Researcher: The target is YtxJ, a bacillithiol system redox-active protein from Bacillaceae. Its sequence is: MIKLISSEREWEELIQEQTTFFVLKHSLTCPISSNAKREYERFSEKSETPCYLLHVQEARQLSNLIQTKYKVRHESPQALCFKQKKAVWHASHHNITEKALQNVVKEL

The starting binder is this nanobody: EVQLVESGGGLVQPGGSLRLSCTASGMTYERYLIGWYRQAPGNQRELAATIFYNGNIDYADSVKGRFTISRDKNTVYLQMNSLKPEDTAVYYCHLAVITGVLNEVHYWGQGTQVTVSS

Here is the predicted structure of the unmutated complex.
Amino acid sequence: MIKLISSEREWEELIQEQTTFFVLKHSLTCPISSNAKREYERFSEKSETPCYLLHVQEARQLSNLIQTKYKVRHESPQALCFKQKKAVWHASHHNITEKALQNVVKEL
Amino acid sequence: EVQLVESGGGLVQPGGSLRLSCTASGMTYERYLIGWYRQAPGNQRELAATIFYNGNIDYADSVKGRFTISRDKNTVYLQMNSLKPEDTAVYYCHLAVITGVLNEVHYWGQGTQVTVSS
């Protein structure tokens, strides 16, 4: 089940609570973002790793925080994997596929 | 049912200004964005400007500094200044409503023509 996050406070709680998780930056104005969201949904249904989603337009401050704190250039759509409070993987646009996400889990 | 009513297009000379408006009726959701896409002949529809319900705004690079989007309740406005021939397009009001974590619905207006010509 994918859970929504929107605020820096929710992010700080998430980072403290979860050792490993995925987050998708979803854009409401980018056509490619809908395809990426569908791939992410399929992955989340099969994975035990927690999956989160933010809407870039709603959660601008959080989206910017992820870029600046973890030094991952913002793109949308963008999927990231966090492990032990570090961004260990990311992919953007058409590279966000169920297969790519499954491969990340295999290497955790 | 959601309806989008656009107005404000027209013909102007280069350097001129126009103000578009779009009123969204029948909307019951609080989490949404509303704004404008444009489509020139032979081109794909592209984002011009959007405003999110919480006040966050995005502009396309090509219109930054010349276009200003604003919202008053259910009506969104696009003030277009310093218009160029390249701004000639049909401008479509766009509404995206977030209905759940995984669900969104998109609505489009009928479009209003903006022509910038000497």
């Amino acid at each position: 089940m994918i859970k929504l996050i929107s605020s820096e406070r929710e992010w700080e709680e998430l980072i403290q609570e979860q050792t490993t998780f995925f987050v998708l930056k979803h854009s409401l104005t980018c056509p490619i973002s809908s395809n990426a969201k569908r791939e992410y949904e399929r992955f989340s249904e099969k994975s035990e790793t927690p999956c989160y989603l933010l809407h870039v337009q709603e959660a601008r401050q959080l989206s910017n925080l992820i870029q600046t704190k973890y030094k991952v250039r913002h793109e949308s759509p963008q999927a990231l994997c966090f492990k032990q409070k570090k961004a260990v993987w990311h992919a953007s646009h058409h590279n966000i596929t169920e297969k790519a996400l499954q491969n990340v889990v295999k290497e955790l | 049912e959601v309806q989008l009513v656009e107005s404000g297009g027209g013909l102007v000379q280069p350097g001129g200004s126009l103000r578009l408006s779009c009123t969204a009726s029948g909307m019951t959701y609080e989490r949404y964005l509303i704004g404008w896409y444009r489509q020139a002949p032979g081109n794909q529809r592209e984002l011009a400007a959007t405003i999110f319900y919480n006040g966050n705004i995005d502009y396309a690079d090509s219109v930054k500094g010349r276009f200003t989007i604003s919202r008053d309740k259910n009506t969104v406005y696009l003030q277009m200044n310093s218009l160029k021939p390249e701004d000639t397009a049909v401008y479509y009001c766009h509404l995206a409503v977030i209905t759940g974590v995984l669900n969104e619905v998109h609505y489009w207006g009928q479009g209003t023509q903006v022509t910038v010509s000497s």

Where do they meet?

Modeller: All the structures and binding changes here are computed predictions, with no measurement behind them. Numbering runs sequentially along each chain, without an antibody scheme. The target site comprises loop residues I2, K3, L4, L28, T29, Q57 and E58, strand residues H26, L53 and H55, and helix residues K37, E41 and R60.

The binder's CDR1 and CDR2 loops gather around target L28, Q57, E58 and R60, while its framework Y37 hydrogen-bonds to the backbone of target T29. CDR3 reaches from target L28 across to I2, L4 and K37.

Researcher: The first trial makes Y53→R and D58→Y in CDR2. What happens?

Modeller: The pair is predicted to destabilize the complex greatly. In the starting binder, Y53 lies against target E58 and hydrogen-bonds to it, and D58 forms a salt bridge with target R60. The mutant cannot be placed reliably, so its contacts are unknown. Losing the negative charge facing that arginine is a plausible cost, but neither mutation is isolated. The starting sequence remains the working design.

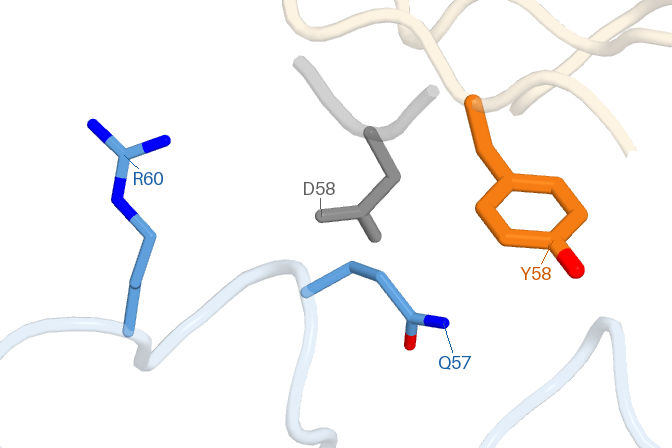
Binder D58→Y is shown near target Q57 and R60, with the old side chain gray, the new one orange and target residues blue. In every panel, a dashed line is a polar contact in that particular model; the discussion ignores those that don't recur across predictions.

Researcher: What about N54→S, in the same loop?

Modeller: It is predicted to be harmless, with no clear gain, and is not adopted. Binder N54 hydrogen-bonds to the backbone of target E58, whereas the shorter serine finds no lasting partner. Binder F52 also loses its contact with target L28. Those interactions appear dispensable in this setting.

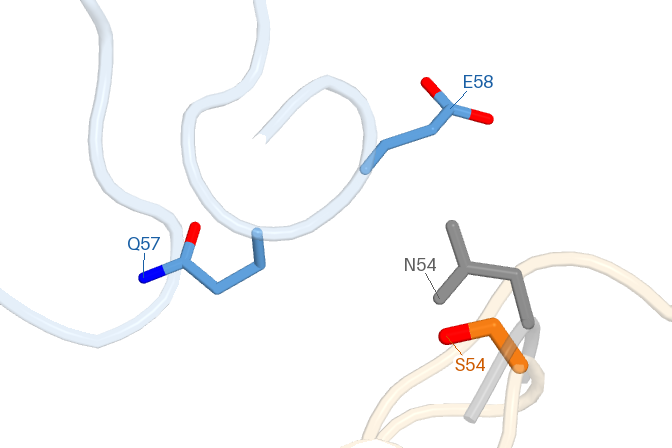
Binder N54→S is shown with target Q57 and E58.

Researcher: And D58→N in CDR2 with E104→K in CDR3?

Modeller: That variant is expected to be a much weaker binder and is dropped. Binder E104 hydrogen-bonds to target H26, rests against H26 and L28, and forms a salt bridge with K37. Lysine reverses its charge, while asparagine neutralizes the binder's partner for target R60. No dependable arrangement emerges, so poorer charge matching at either site is only an inference.

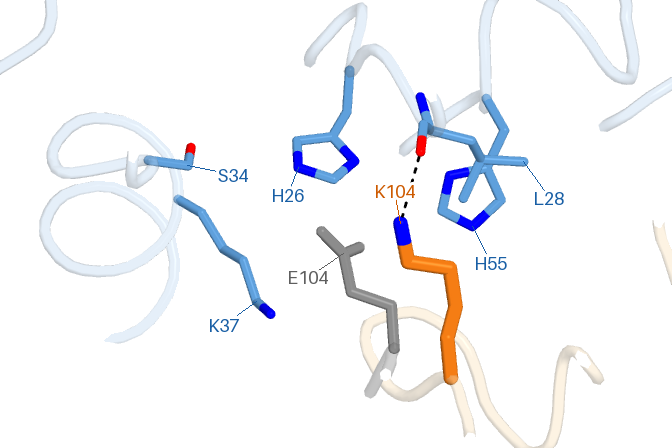
Binder E104→K is shown among target H26, L28, S34, K37 and H55.

Researcher: How do I98→V and V101→A, both in CDR3, fare?

Modeller: Together they are superior by the score, and both enter the working design. Binder I98 contacts target L28 and H55, and valine retains the L28 contact. Binder V101 sits against target I2 and L4, while alanine only grazes L4 and H55 at this stage. Smaller side chains might let the loop settle more comfortably, though the contacts alone do not explain the gain.

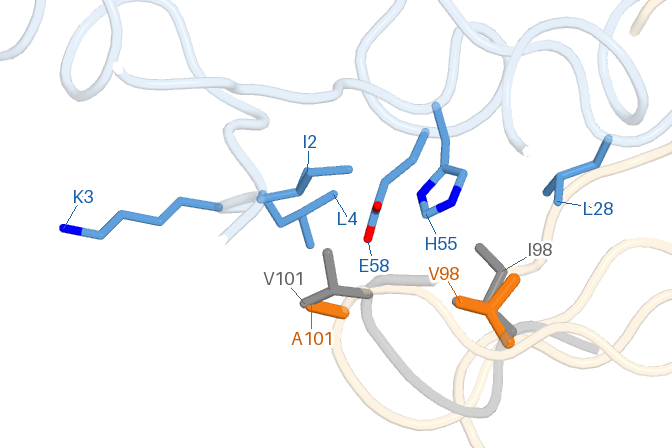
Binder I98→V and V101→A are shown with target I2, L4, L28 and H55.

Researcher: Next comes I57→T in CDR2 with A96→V in CDR3.

Modeller: These are predicted to stabilize the complex, and both are carried forward. Neither original residue has a persistent target contact. Binder V96 now reaches target L28, T57 brushes target R60, and binder N56 gains a hydrogen bond to the backbone of target E58. Valine's extra methyl groups suit a leucine surface, and threonine may help position CDR2, but the credit belongs to the pair.

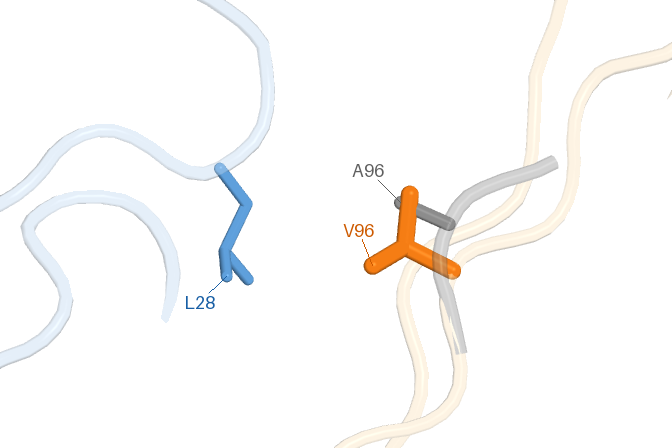
Binder A96→V is shown beside target L28.

Researcher: What does N56→K do in CDR2?

Modeller: It is predicted to be very harmful, so asparagine stays. Binder N56 hydrogen-bonds to the backbone of target Q57 and E58, and lysine holds no stable contact. Binder N54 also loses its backbone bond, and A101 loses the contacts with target I2 and L4 that it has in the working design. A short amide probably fits this backbone in a way that a long, charged side chain cannot.

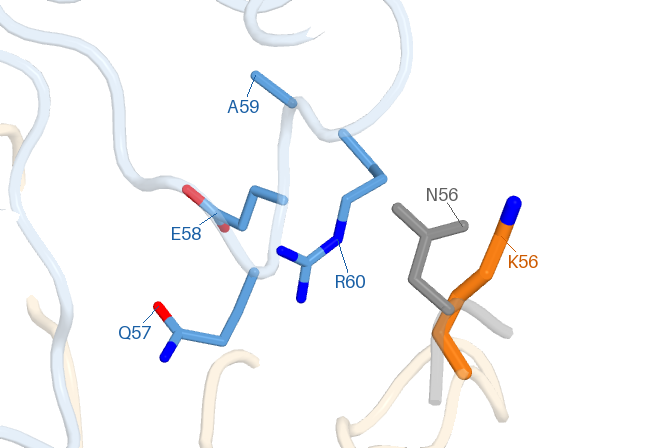
Binder N56→K is shown with target Q57, E58, A59 and R60.

Researcher: Suppose CDR3 takes L102→A and E104→L.

Modeller: The result is far inferior by the score and is discarded. Binder L102 lies against target I2, K37 and E41, with a backbone hydrogen bond to K37. Alanine removes most of that side chain, while leucine at 104 cannot reproduce glutamate's polar bonds to target H26 and K37. Either loss could matter, and the mutant's placement is too uncertain to describe new contacts.

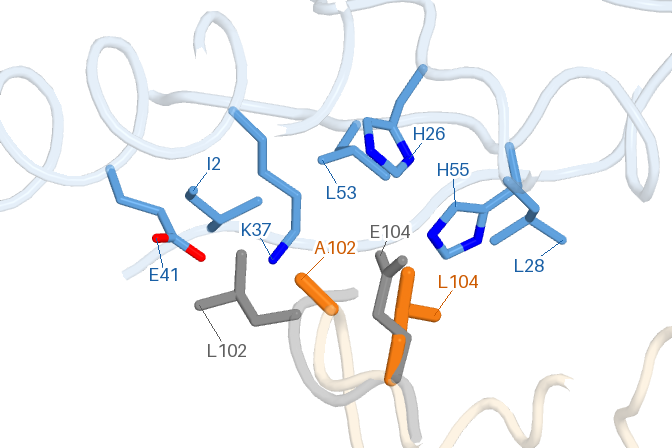
Binder L102→A and E104→L are shown with target I2, H26, L28, K37 and E41.

Researcher: What about L33→V in CDR1 with A101→V in CDR3?

Modeller: A much weaker binder is expected, and neither is kept. Binder L33 spans target L28, T29 and Q57, but valine reaches only L28. Binder V101 adds target K3 to the I2 and L4 contacts, and binder T57 gains a backbone hydrogen bond with target R60. The shorter reach at 33 may outweigh these additions, or the extra bulk at 101 may itself be a cost.

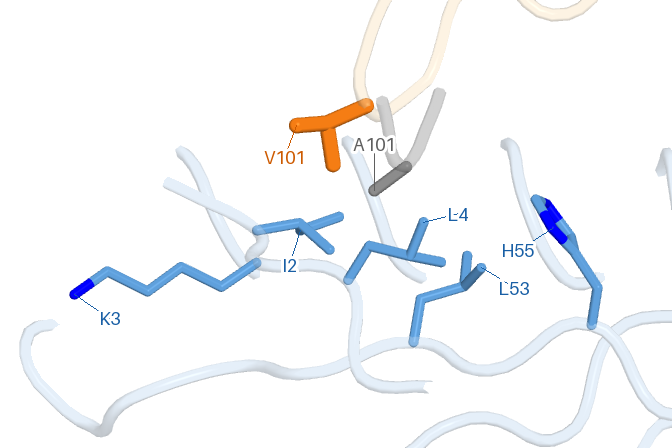
Binder A101→V is shown with target I2, K3, L4, L53 and H55.

Researcher: And aromatic rings in CDR3, with A101→W and L102→Y?

Modeller: They are predicted to destabilize the complex severely, leaving the working design unchanged. Binder W101 touches target L4 but loses I2. Binder Y102 preserves leucine's contacts and adds target L53. With so much retained, the contacts do not explain the size of the decline, although the rings may be difficult for this loop to accommodate.

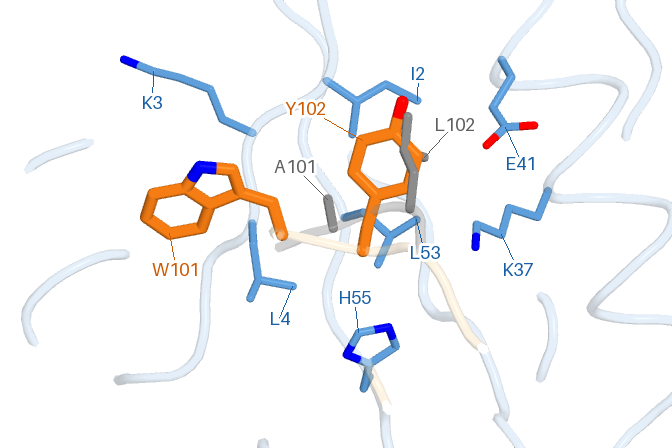
Binder A101→W and L102→Y are shown with target I2, L4, K37, E41 and L53.

Researcher: How does T99→I, also in CDR3, come out?

Modeller: It is inferior by the score, so threonine remains. Neither side chain engages the target consistently. However, binder A101 loses target I2, and binder N56 loses its bond to the backbone of target E58. This suggests an indirect effect, perhaps a shift in the loop when a hydroxyl gives way to a larger nonpolar group.

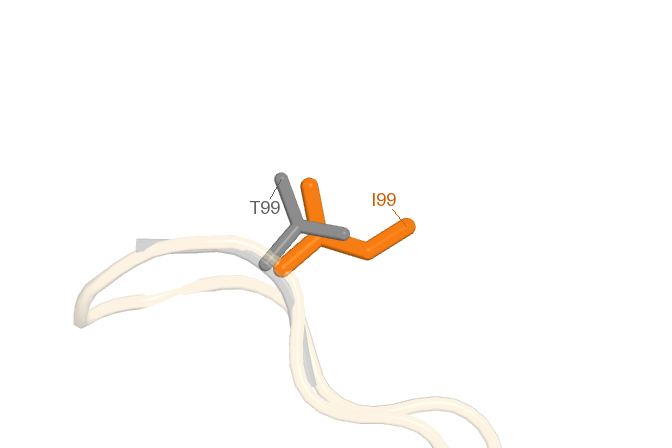
Binder T99→I is shown with no target residue near enough to be drawn.

Researcher: What happens with R31→K in CDR1?

Modeller: The mutation is predicted to be harmful and is not kept. Lysine preserves the salt bridge with target E58, but binder N54 and N56 lose their bonds to that residue's backbone. Binder N56 and T57 gain contacts with target R60 instead. Charge alone seems insufficient, and arginine's broad guanidinium group may support a geometry that suits CDR2.

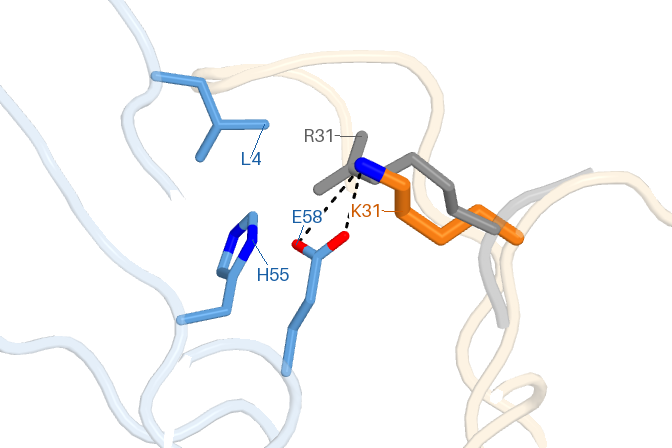
Binder R31→K is shown with target L4, H55 and E58.

Researcher: And R31→Y together with A101→F in CDR3?

Modeller: This is expected to be a far weaker binder, and both are dropped. Binder Y31 contacts and hydrogen-bonds to target H55 and E58, but the salt bridge is gone. Binder F101 has no lasting contact where alanine meets target I2 and L4. Binder L102 also trades its packing against target K37 and E41 for L4. Lost charge pairing and a displaced CDR3 could both contribute, despite contacts gained elsewhere.

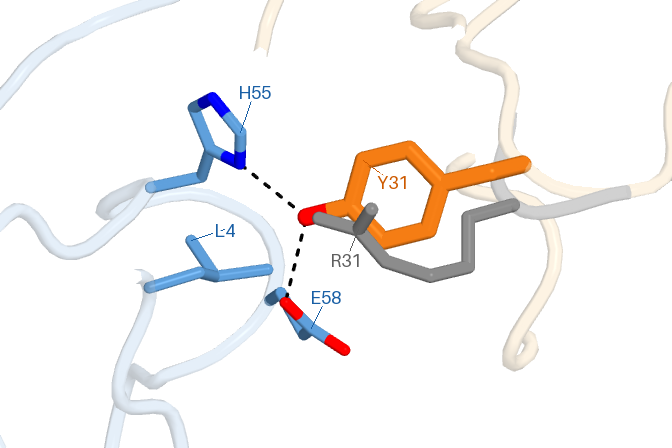
Binder R31→Y is shown with target L4, H55 and E58.

Researcher: T57→I and A101→V restore starting residues in CDR2 and CDR3. What follows?

Modeller: The pair is predicted to destabilize the complex, so T57 and A101 stay. Isoleucine gives up the faint contact with target R60, and binder N56 loses its bond to the backbone of target E58. Binder V101 again adds target K3. This agrees with the earlier gains involving threonine and alanine, without separating their contributions.

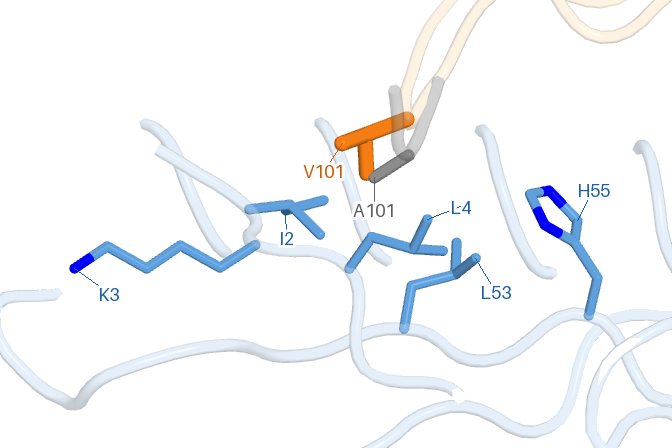
Binder A101→V is shown near target I2, K3, L4, L53 and H55.

Researcher: What about N54→R and T57→H in CDR2?

Modeller: By the score they are greatly inferior, and neither is adopted. The new side chains find no consistent partner, losing the bond to target E58's backbone and the light touch on R60. Binder F52, N56 and A101 also lose contacts, though L102 gains target L53. Since serine at 54 loses the same bond harmlessly, arginine's bulk or charge, or the histidine, is a likelier cause.

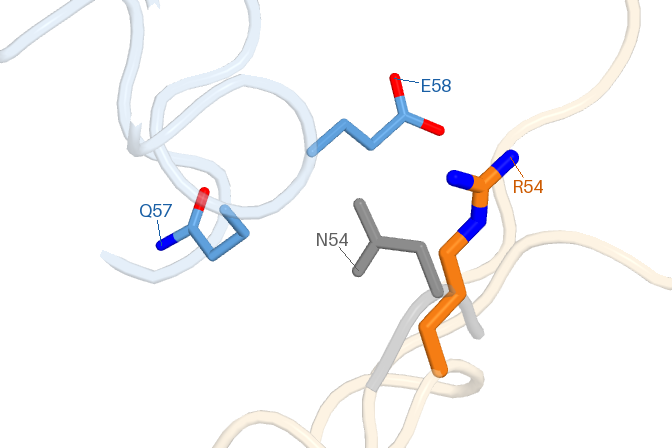
Binder N54→R is shown with target Q57 and E58.

Researcher: How does Y53→S in CDR2 fare?

Modeller: It is predicted to be helpful and joins the working design. Binder Y53 hydrogen-bonds to target E58, whereas serine has no persistent contact, and binder L33 also loses target T29. These losses do not explain the gain. Removing a bulky ring may ease the fit around target E58, but that is conjecture.

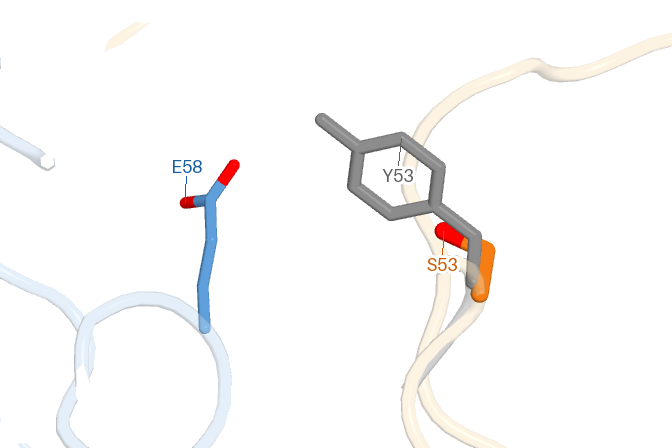
Binder Y53→S is shown beside target E58.

Researcher: And F52→W in CDR2 with L102→P in CDR3?

Modeller: A weaker binder is expected, so neither is retained. Binder W52 meets target L28, Q57 and E58, as phenylalanine does. Binder P102 keeps target I2 and the backbone bond to K37, but exchanges packing against K37 and E41 for L53. Binder E104 loses its salt bridge, and A101 loses target I2 and a backbone hydrogen bond with H55. Proline may distort CDR3 more than new CDR2 contacts with target R60 can offset, though tryptophan could also contribute.

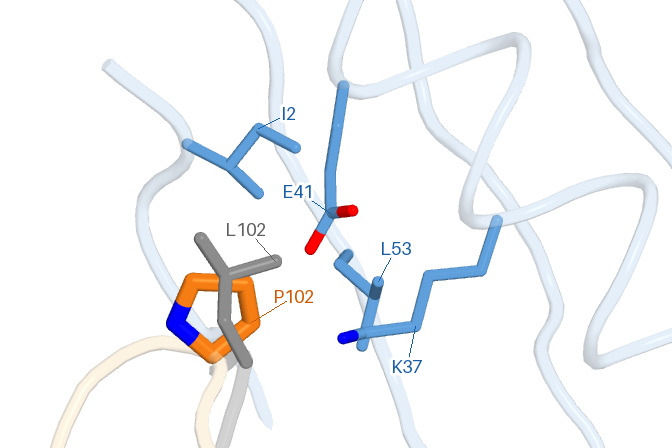
Binder L102→P is shown with target I2, K37, E41 and L53.

Researcher: What do A101→Q and E104→D do in CDR3?

Modeller: They are predicted to be very harmful and are dropped. Binder D104 keeps glutamate's interactions with target H26, L28 and K37. Binder Q101 only skims target L4 and H55, losing alanine's close contacts and backbone bond, while binder L102 shifts its packing from target K37 and E41 to L4 and L53. That points toward a poor fit for glutamine, although the shorter acid cannot be cleared.

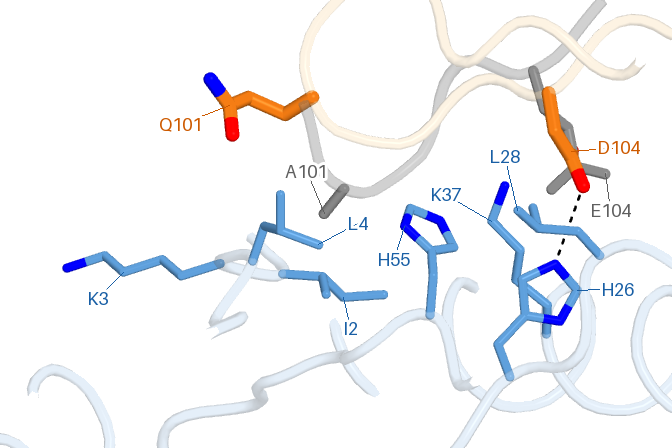
Binder A101→Q and E104→D are shown with target I2, L4, H26, L28, K37 and H55.

Researcher: Which design is best overall?

Modeller: The one carrying Y53→S, I57→T, A96→V, I98→V and V101→A. It is far superior to the start by the score, and its interface is predicted with confidence. Its sequence is: EVQLVESGGGLVQPGGSLRLSCTASGMTYERYLIGWYRQAPGNQRELAATIFSNGNTDYADSVKGRFTISRDKNTVYLQMNSLKPEDTAVYYCHLVVVTGALNEVHYWGQGTQVTVSS

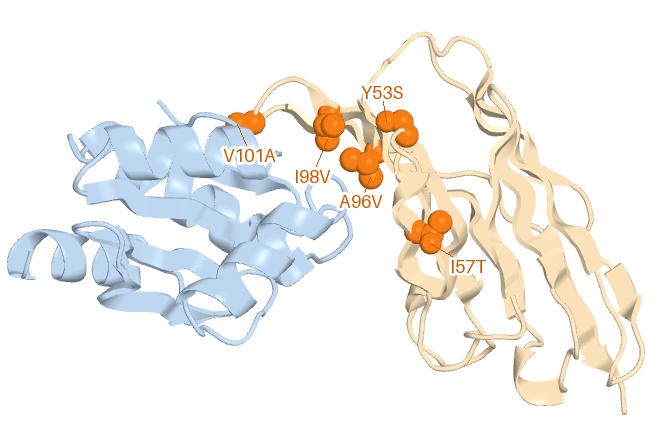
The whole final complex is shown with the target pale blue, the binder pale orange and side chains that differ from the start as orange spheres.

Researcher: So what does this target want from a binder?

Modeller: The predictions favor nonpolar cover for target L28, supplied by binder L33, F52, V96 and V98. Around it they favor matched charges: binder R31 with target E58, binder D58 with target R60, and binder E104 with target K37. Binder N56 provides a short amide for the target backbone at Q57 and E58, and binder Y37, which no trial varies, bonds to the backbone of target T29. Near target I2, the preferred binder combination is a small alanine at 101 and leucine at 102. Small polar residues are favored at binder 53, 57 and 99, despite little direct contact.

Single mutations in the binder argue against lysine at 31 or 56 and isoleucine at 99. Paired mutations, with less certainty about the cause, argue against shortening L33, enlarging A101, replacing L102 or removing the acids at 58 and 104.